# Nanobody substitutions against a Galdieria globin

The target is a globin domain-containing protein from Galdieria.

Target sequence: MVRQVLNSEEIQLVQQSWSKVEDRQHLIGEAFYHLLFETYPSLKPLFRSDMEKQKKLLVNMVDKGVKLLSDTDKLEIALYNLGKRHRKYGVKEEHFPYVGETLLKVLKQFLGDELDEKSLNAWEAIYQYWVVFMLDGMK

Starting nanobody, numbered sequentially: QVQLVESGGGLVQAGGSLRLSCAASGFSLSIHPAYWYRQAPGKEREWVAAISFIRNRKEYADSVKGRFTISRDNAKNTVYLQMNSLKPEDTAVYYCYVRYSGLYWGQGTQVTVSA

Folding the sequences together gives this model.
Amino acid sequence: MVRQVLNSEEIQLVQQSWSKVEDRQHLIGEAFYHLLFETYPSLKPLFRSDMEKQKKLLVNMVDKGVKLLSDTDKLEIALYNLGKRHRKYGVKEEHFPYVGETLLKVLKQFLGDELDEKSLNAWEAIYQYWVVFMLDGMK
Amino acid sequence: QVQLVESGGGLVQAGGSLRLSCAASGFSLSIHPAYWYRQAPGKEREWVAAISFIRNRKEYADSVKGRFTISRDNAKNTVYLQMNSLKPEDTAVYYCYVRYSGLYWGQGTQVTVSA
């Protein structure tokens, strides 16, 4: 059995939709953490550092993850290393579904009808792909 | 320590139903997409169904759409494949698959559908 590989249509849909919000990345970071803490208040204490830094880190990770979809070998290495950093700082695997749900909702908020169901499904698939390799690094 | 165990296979007449189970141990299924594959004699292993972990979105191969249903129960750490309206061409060994720190397959469970 070969590993799961994202198809080119999914990659295209994600890269196209992300490009439409690139100039609003700081607003996405703010909306993400606002919605995450509103929905899951118990997560707020885990983010005790400078929130401006946390917002930038989130958006930079998404941006890099989207842009590296064109080079999956490099992407997988980057995700593995990101997972190692998450393990070092005590990030828990159980949080990945909450982060994914929040990311999808924020993207839908910013893109509206431009994020059709096919594009939303592509984002879900790509986020799940990201998590697979991050979990490898978290071991 | 990481293990996937399929069960629920057997012999069934065409038109019948079976429910396959895939129990995971050593890791949590709640943070992984899960898949069912099957392999008929003399053929390549083929994808049957998938379920996402964020929205539990279900996808199916065209050959089983409308007849098979994938589901998961995170409390039991188990994925299911409900197979209805079985046909002889569904005869195969069915495998549960999860990508977790490598490639994880179960041992498979035989499904045989008699005419």
């Amino acid at each position: 059995m070969v590993r799961q590989v994202l198809n080119s249509e999914e990659i295209q849909l994600v890269q196209q939709s992300w490009s439409k919000v690139e100039d609003r990345q700081h607003l996405i970071g703010e909306a993400f953490y606002h919605l995450l803490f509103e929905t899951y208040p118990s997560l707020k204490p885990l983010f005790r550092s400078d929130m401006e830094k946390q917002k930038k880190l989130l958006v930079n990770m998404v941006d890099k993850g989207v842009k590296l979809l064109s080079d999956t070998d490099k992407l997988e290495i980057a995700l593995y290393n990101l997972g190692k950093r998450h393990r070092k700082y005590g990030v828990k695997e159980e949080h990945f579904p909450y982060v994914g749900e929040t990311l999808l909702k924020v993207l839908k908020q910013f893109l509206g009808d431009e994020l059709d169901e096919k594009s939303l499904n592509a984002w879900e698939a790509i986020y799940q792909y990201w998590v697979v390799f991050m979990l490898d690094g978290m071991k | 320590q990481v293990q996937l165990v399929e069960s629920g296979g057997g012999l069934v007449q065409a038109g019948g139903s079976l429910r396959l189970s895939c129990a995971a141990s050593g890791f949590s299924l709640s943070i992984h997409p899960a898949y069912w594959y099957r392999q008929a004699p003399g053929k390549e292993r083929e994808w049957v169904a998938a379920i996402s972990f964020i929205r539990n979105r279900k996808e199916y191969a065209d050959s089983v759409k409308g007849r098979f249903t994938i589901s998961r129960d995170n409390a039991k750490n188990t994925v299911y494949l409900q197979m209805n309206s079985l046909k002889p061409e569904d005869t195969a060994v069915y495998y549960c698959y999860v990508r977790y720190s490598g490639l994880y397959w179960g041992q498979g469970t035989q499904v045989t559908v008699s005419a």

Every structure and outcome here comes from computational prediction, and none was measured in a laboratory.

## Candidate 1

What does Pro33Ile/Ile54Leu do to the starting design?

Prediction: The modelled interface improves, making this the best design so far. The pose shifts. In CDR1, Ile33 rests against target Glu124 and Ala125 and forms a backbone hydrogen bond to Gln128, which proline only touched. In CDR2, Leu54 trades target Glu101 for Pro97 and Leu104 and adds a backbone hydrogen bond to Glu124. Either substitution could be responsible.

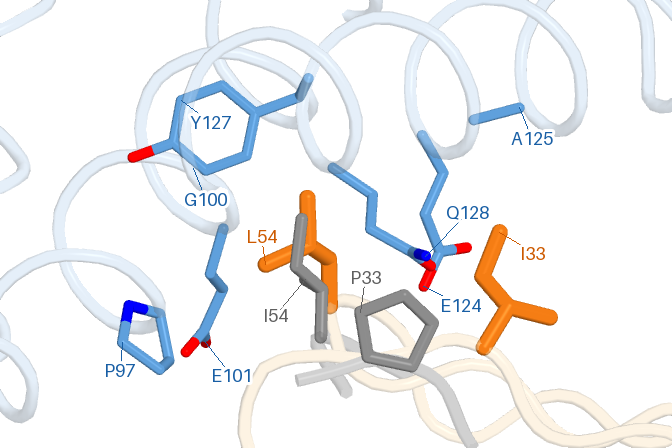
Ile54Leu and Pro33Ile are shown with old side chains gray, new ones orange, and target residues including Pro97, Glu124 and Gln128 blue. Throughout, dashed lines are the polar contacts of just the one model drawn; some don't hold up in repeat predictions, and the text doesn't count them.

## Candidate 2

How does Phe53Tyr/Tyr97Leu/Ser101Arg compare with candidate 1?

Prediction: It ranks lower. Tyr53 in CDR2 gains a hydrogen bond to the target's Gln128 backbone but loses phenylalanine's contact with Tyr127. In CDR3, Leu97 gives up a faint touch on target Gln4, while Arg101 gains a salt bridge to Asp136. The new polar bonds may not repay the lost aromatic packing.

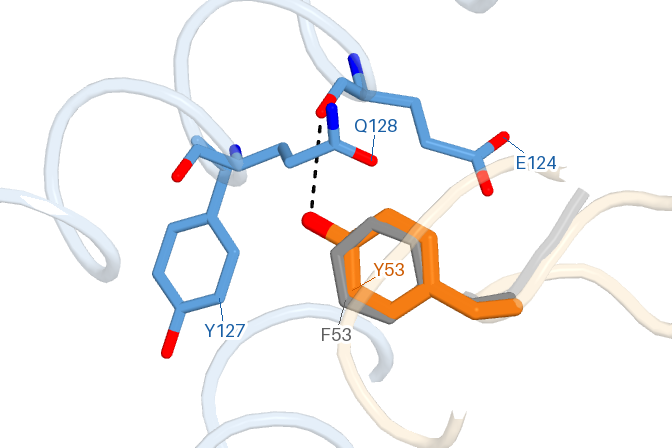
Phe53Tyr appears with target Glu124, Tyr127 and Gln128.

## Candidate 3

What happens when candidate 1 takes Ser52Lys/Glu59Tyr/Tyr100Gln?

Prediction: It ranks far lower, and the model cannot place the binder reliably. Previously, CDR3's Tyr100 lay against target residues including Leu6, Tyr129 and Val132. In CDR2, Glu59 hydrogen-bonded to target Asn121 and Ser52 grazed Glu124. Without a dependable structure, the cause stays open.

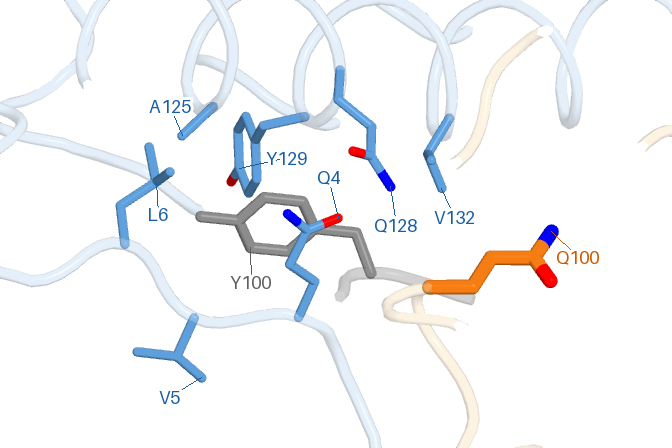
Tyr100Gln is drawn with target residues including Gln4, Leu6, Tyr129 and Val132.

## Candidate 4

Where does Ser30Ile/Ile31Val/Leu54Asn rank against candidate 1?

Prediction: It is far inferior by the score. Leucine at binder position 54 covered target Pro97, Gly100, Leu104 and Tyr127, whereas asparagine meets only Glu101. A polar amide plausibly suits that largely nonpolar patch poorly. In CDR1, Ile30 reaches target Glu93 and Glu94, and position 31 moves from Glu93 and Pro97 to Val131 and Leu135.

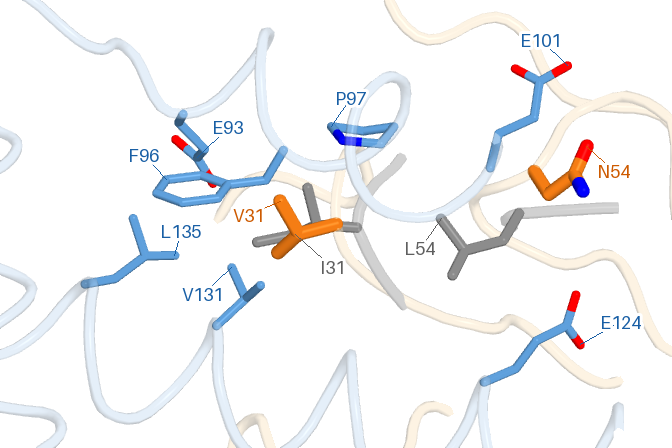
Leu54Asn and Ile31Val sit among target residues including Pro97, Glu101, Val131 and Leu135.

## Candidate 5

How does candidate 1 respond to Phe53Ile/Tyr100Asp/Tyr104Lys?

Prediction: The modelled interface deteriorates sharply, and no trustworthy binding arrangement emerges. The binder loses the rings of Phe53, which lay against target Tyr127 and Gln128, Tyr100, near Leu6 and Val132, and Tyr104, beside Val2. Reduced aromatic packing may explain the result, but the substitutions cannot be separated.

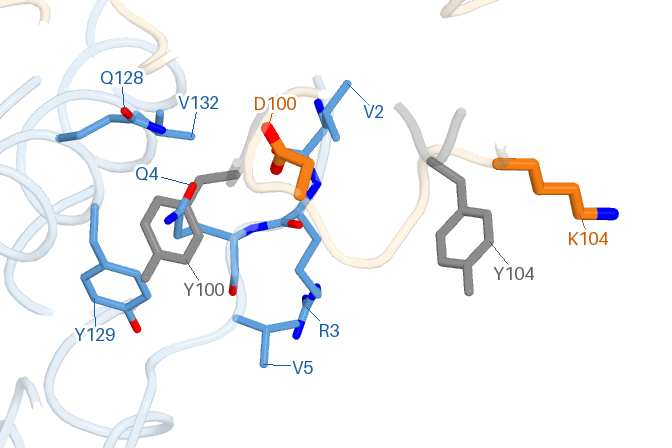
Tyr100Asp and Tyr104Lys appear with target residues including Val2, Gln4 and Val132.

## Candidate 6

What is the effect of Ser30Glu/Gly102Ala on candidate 1?

Prediction: It is expected to reduce affinity greatly. Glu30 in CDR1 leans on target Pro97, which serine only brushed, and CDR3 position 102 has no lasting target contact either way. These contacts do not explain the drop. Extra negative charge near target Glu94, or a less flexible CDR3, might contribute.

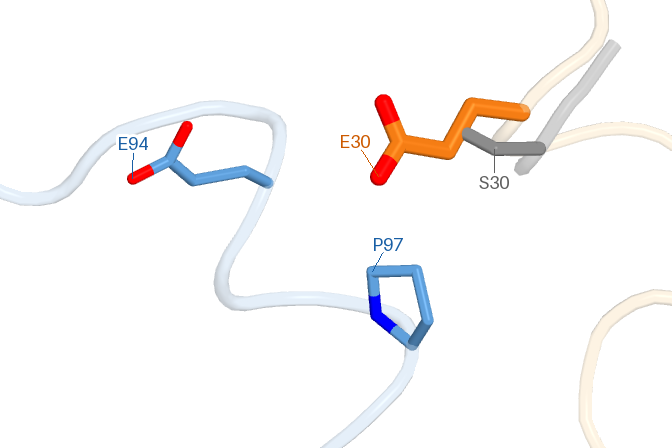
Ser30Glu is shown with target Glu94 and Pro97.

## Candidate 7

How does Ser52Gly/Ser101Arg fare against candidate 1?

Prediction: Predicted affinity is higher, and this becomes the best design so far. Arg101 forms a salt bridge with target Asp136, where serine only grazed Gln4. Gly52 remains marginal to target Glu124, but binder Arg57 switches its salt bridge from Glu117 to Glu124, replacing that of binder Arg55. Arg101 also appeared in the lower-ranked candidate 2, so it guarantees no gain.

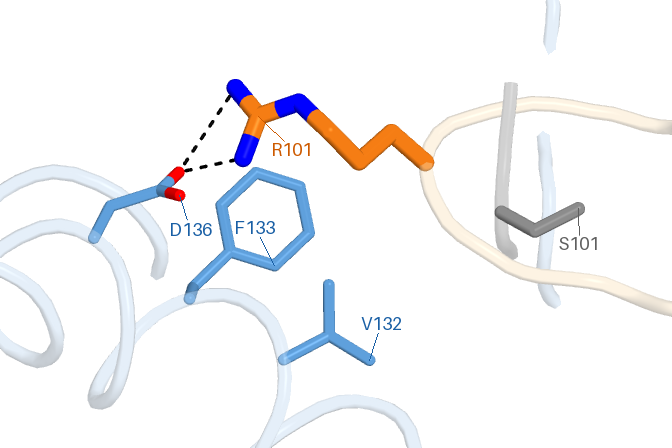
Ser101Arg is shown near target Val132, Phe133 and Asp136, with the old binder laid onto the new pose.

## Candidate 8

What follows from Arg99Ser/Tyr100Lys/Gly102Phe in CDR3 of candidate 7?

Prediction: The candidate ranks much lower. Arg99 formed a salt bridge with target Glu10 and hydrogen-bonded to the Val5 backbone. Serine, short and uncharged, keeps only the backbone bond to Gln128. Lys100 scarcely reaches target Val132, where tyrosine rested, and Phe102 finds no stable partner. CDR3 probably loses much of its hold.

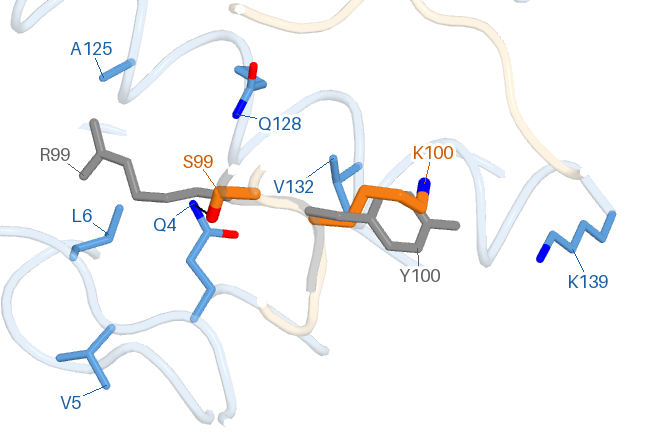
Arg99Ser and Tyr100Lys are drawn with target residues including Val5, Gln128 and Val132.

## Candidate 9

What does Ile31Asn/Leu54Ser do to candidate 7?

Prediction: Predicted affinity is much lower. Ser54 keeps target Gly100 and the backbone bond to Glu124 but loses Pro97, Leu104 and Tyr127. Asn31 exchanges target Glu93 for Val131, setting an amide against nonpolar residues. Both substitutions remove hydrophobic surface, which may account for the decline.

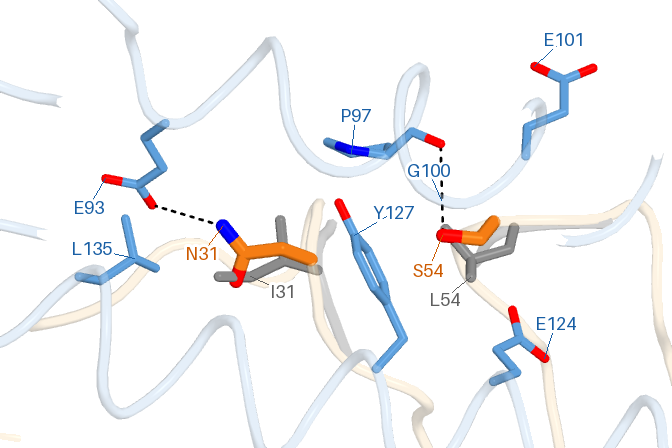
Leu54Ser and Ile31Asn appear with target residues including Glu93, Pro97, Gly100 and Tyr127.

## Candidate 10

How does Leu54Arg/Arg55Met in CDR2 compare with candidate 7?

Prediction: The modelled interface deteriorates markedly. Arg54 gains salt bridges to target Glu117 and Glu124 but leaves Pro97, Gly100 and Tyr127. Met55 only skims target Glu101, whereas arginine touched Leu104 and Leu120, paired with Glu117 and hydrogen-bonded to Asn121. Moving the charge by one position apparently cannot replace the combination of leucine and arginine.

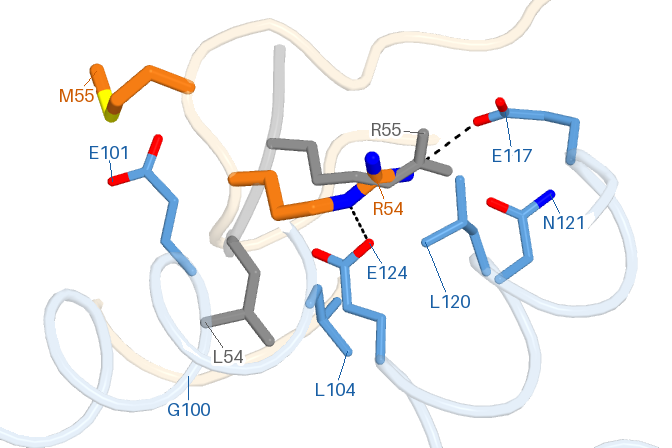
Leu54Arg and Arg55Met are shown with target residues including Leu104, Glu117, Asn121 and Glu124.

## Candidate 11

Where does Ile31Val/Tyr100Asn/Leu103Asn stand relative to candidate 7?

Prediction: It is superior by the score and takes over as the best design so far. Val31 keeps target Pro97 and trades charged Glu93 for Val131, plausibly a better match for a hydrocarbon side chain. Asn100 retains contact with target Val132, and position 103 stays peripheral to Gln4 and Val5. Binder Arg101 also gains contact with target Phe133.

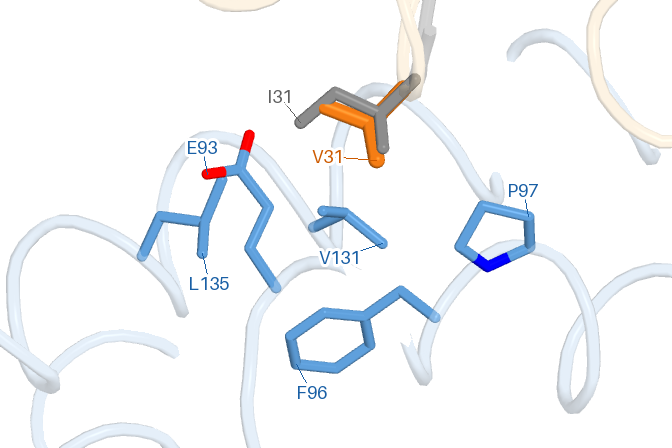
Ile31Val is drawn with target residues including Glu93, Pro97 and Val131.

## Candidate 12

What happens to candidate 11 with Ile33Thr/Gly52Asp?

Prediction: A large reduction in affinity is expected. Thr33 keeps the backbone bond to target Gln128 but loses isoleucine's contact with Glu124 and Ala125. Asp52 puts a negative charge beside target Glu124, whose salt bridge passes from binder Arg57 to Arg55. Repulsion and lost packing may both contribute.

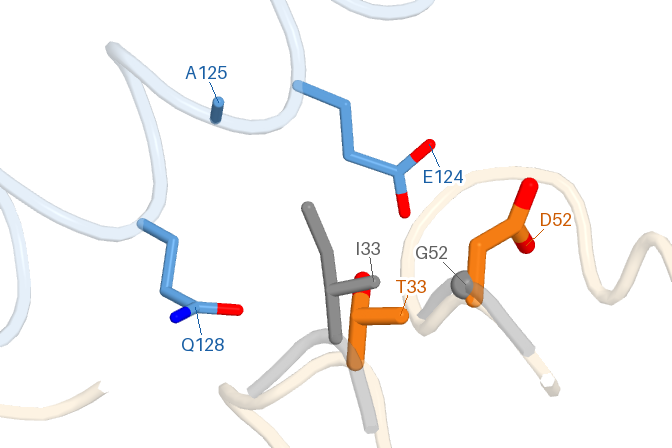
Ile33Thr and Gly52Asp appear with target Glu124, Ala125 and Gln128.

## Candidate 13

How does Phe53Lys/Arg101Glu affect candidate 11?

Prediction: It ranks far lower, with the binder's placement left uncertain. Lysine replaces a ring that lay against target Pro97, Glu124, Tyr127 and Gln128. Glutamate reverses the charge that paired with target Asp136. Either change could be disruptive, but no reliable new contacts are available to tell.

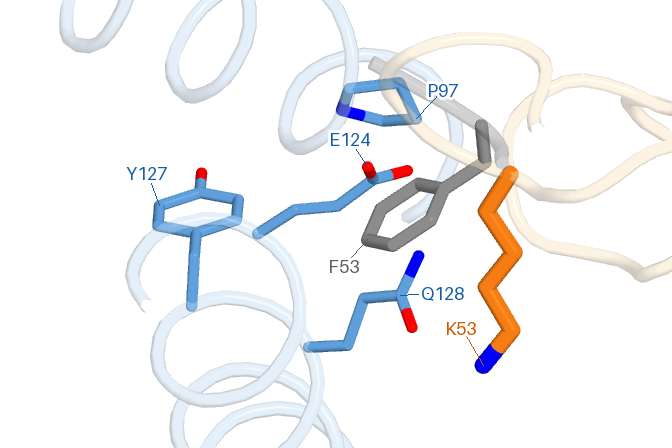
Phe53Lys is shown with target Pro97, Glu124, Tyr127 and Gln128.

## Candidate 14

What does His32Val/Asn100Tyr mean for candidate 11?

Prediction: Predicted affinity is lower. Val32 in CDR1 touches target Gln128, as histidine did, and the restored Tyr100 meets Val132, as asparagine did. With the same partners before and after, the contacts leave the difference unexplained.

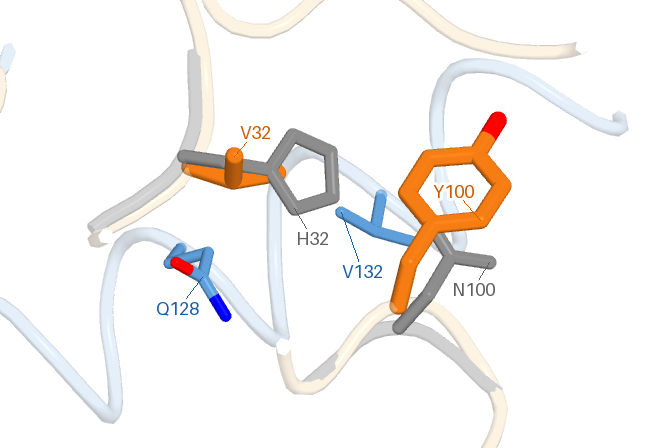
His32Val and Asn100Tyr are drawn with target Gln128 and Val132.

## Candidate 15

How does Ser30Asn/Leu54Gly measure up to candidate 11?

Prediction: It is much inferior by the score. Gly54 has no side chain to cover the target patch around Pro97, Leu104 and Tyr127, and neighbouring binder Arg55 loses Leu120 and Asn121. Asn30, like serine, hardly reaches target Pro97, so removing leucine is the likelier cause.

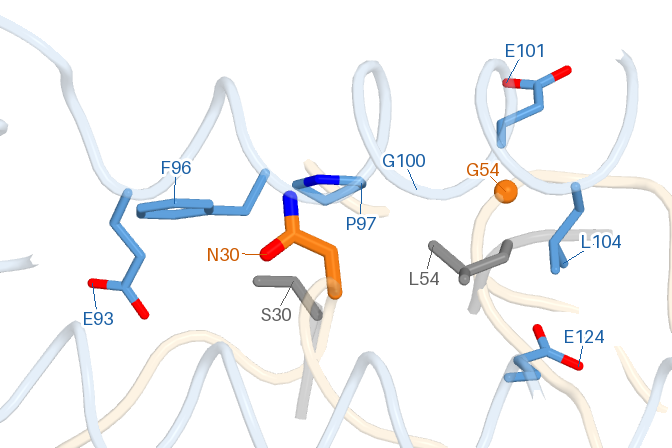
Leu54Gly and Ser30Asn appear with target residues including Pro97, Gly100, Leu104 and Glu124.

## Candidate 16

What comes of Gly52His/Leu54Ile/Glu59Pro in candidate 11?

Prediction: The modelled interface deteriorates substantially. Ile54 keeps all of leucine's target partners and adds Glu101. His52 hydrogen-bonds to target Glu124, but binder Arg57 loses its salt bridge there and pairs with Glu117. Pro59 gives up glutamate's hydrogen bond to target Asn121. Crowding at position 52 or a backbone constrained by proline could be responsible.

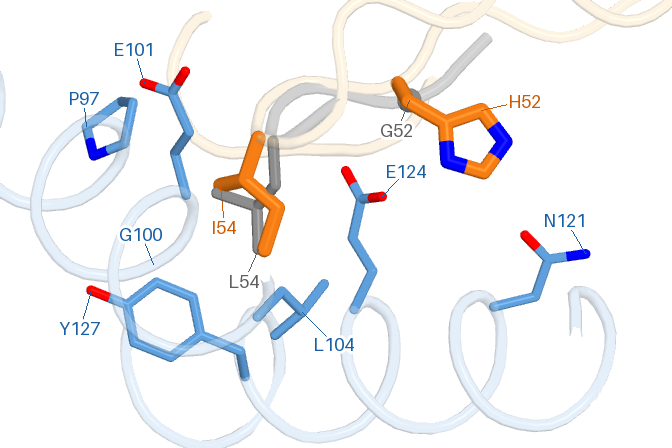
Leu54Ile and Gly52His are shown with target residues including Pro97, Leu104, Asn121 and Glu124.

## What does this target want from a binder?

Candidate 11 is the best design overall. It carries Ile31Val/Pro33Ile/Ser52Gly/Ile54Leu/Tyr100Asn/Ser101Arg/Leu103Asn and ranks far above the start, with a confidently modelled interface.

Final sequence: QVQLVESGGGLVQAGGSLRLSCAASGFSLSVHIAYWYRQAPGKEREWVAAIGFLRNRKEYADSVKGRFTISRDNAKNTVYLQMNSLKPEDTAVYYCYVRNRGNYWGQGTQVTVSA

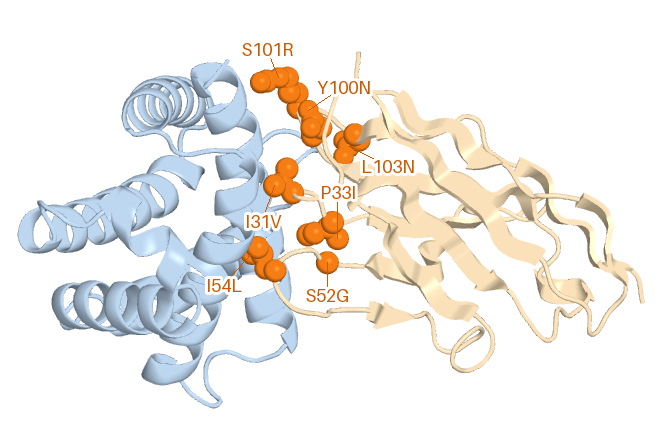
The whole final complex is shown with the target pale blue, the binder pale orange and side chains that differ from the start as orange spheres.

Substitutions were always combined, so preferences at single positions are inferences. The predictions favor a hydrophobic centre against the target's helices. Binder Phe53 and Leu54 cover target Pro97, Gly100, Leu104 and Tyr127, flanked by binder Val31 at Pro97 and Val131 and by binder Ile33 at Ala125.

Around that centre, they favor arginines facing acidic target residues: binder Arg55 with Glu117, Arg57 with Glu124, Arg99 with Glu10 and Arg101 with Asp136. Binder position 52 appears best kept tiny, while position 100 needs no aromatic ring to meet target Val132.

The predictions argue against polar, charged or missing side chains at binder position 54, replacing Phe53, bulk or charge at 52, and removing the interface arginines. Candidates with a larger residue at binder position 30 or 102 also rank much lower, though the reason is less clear.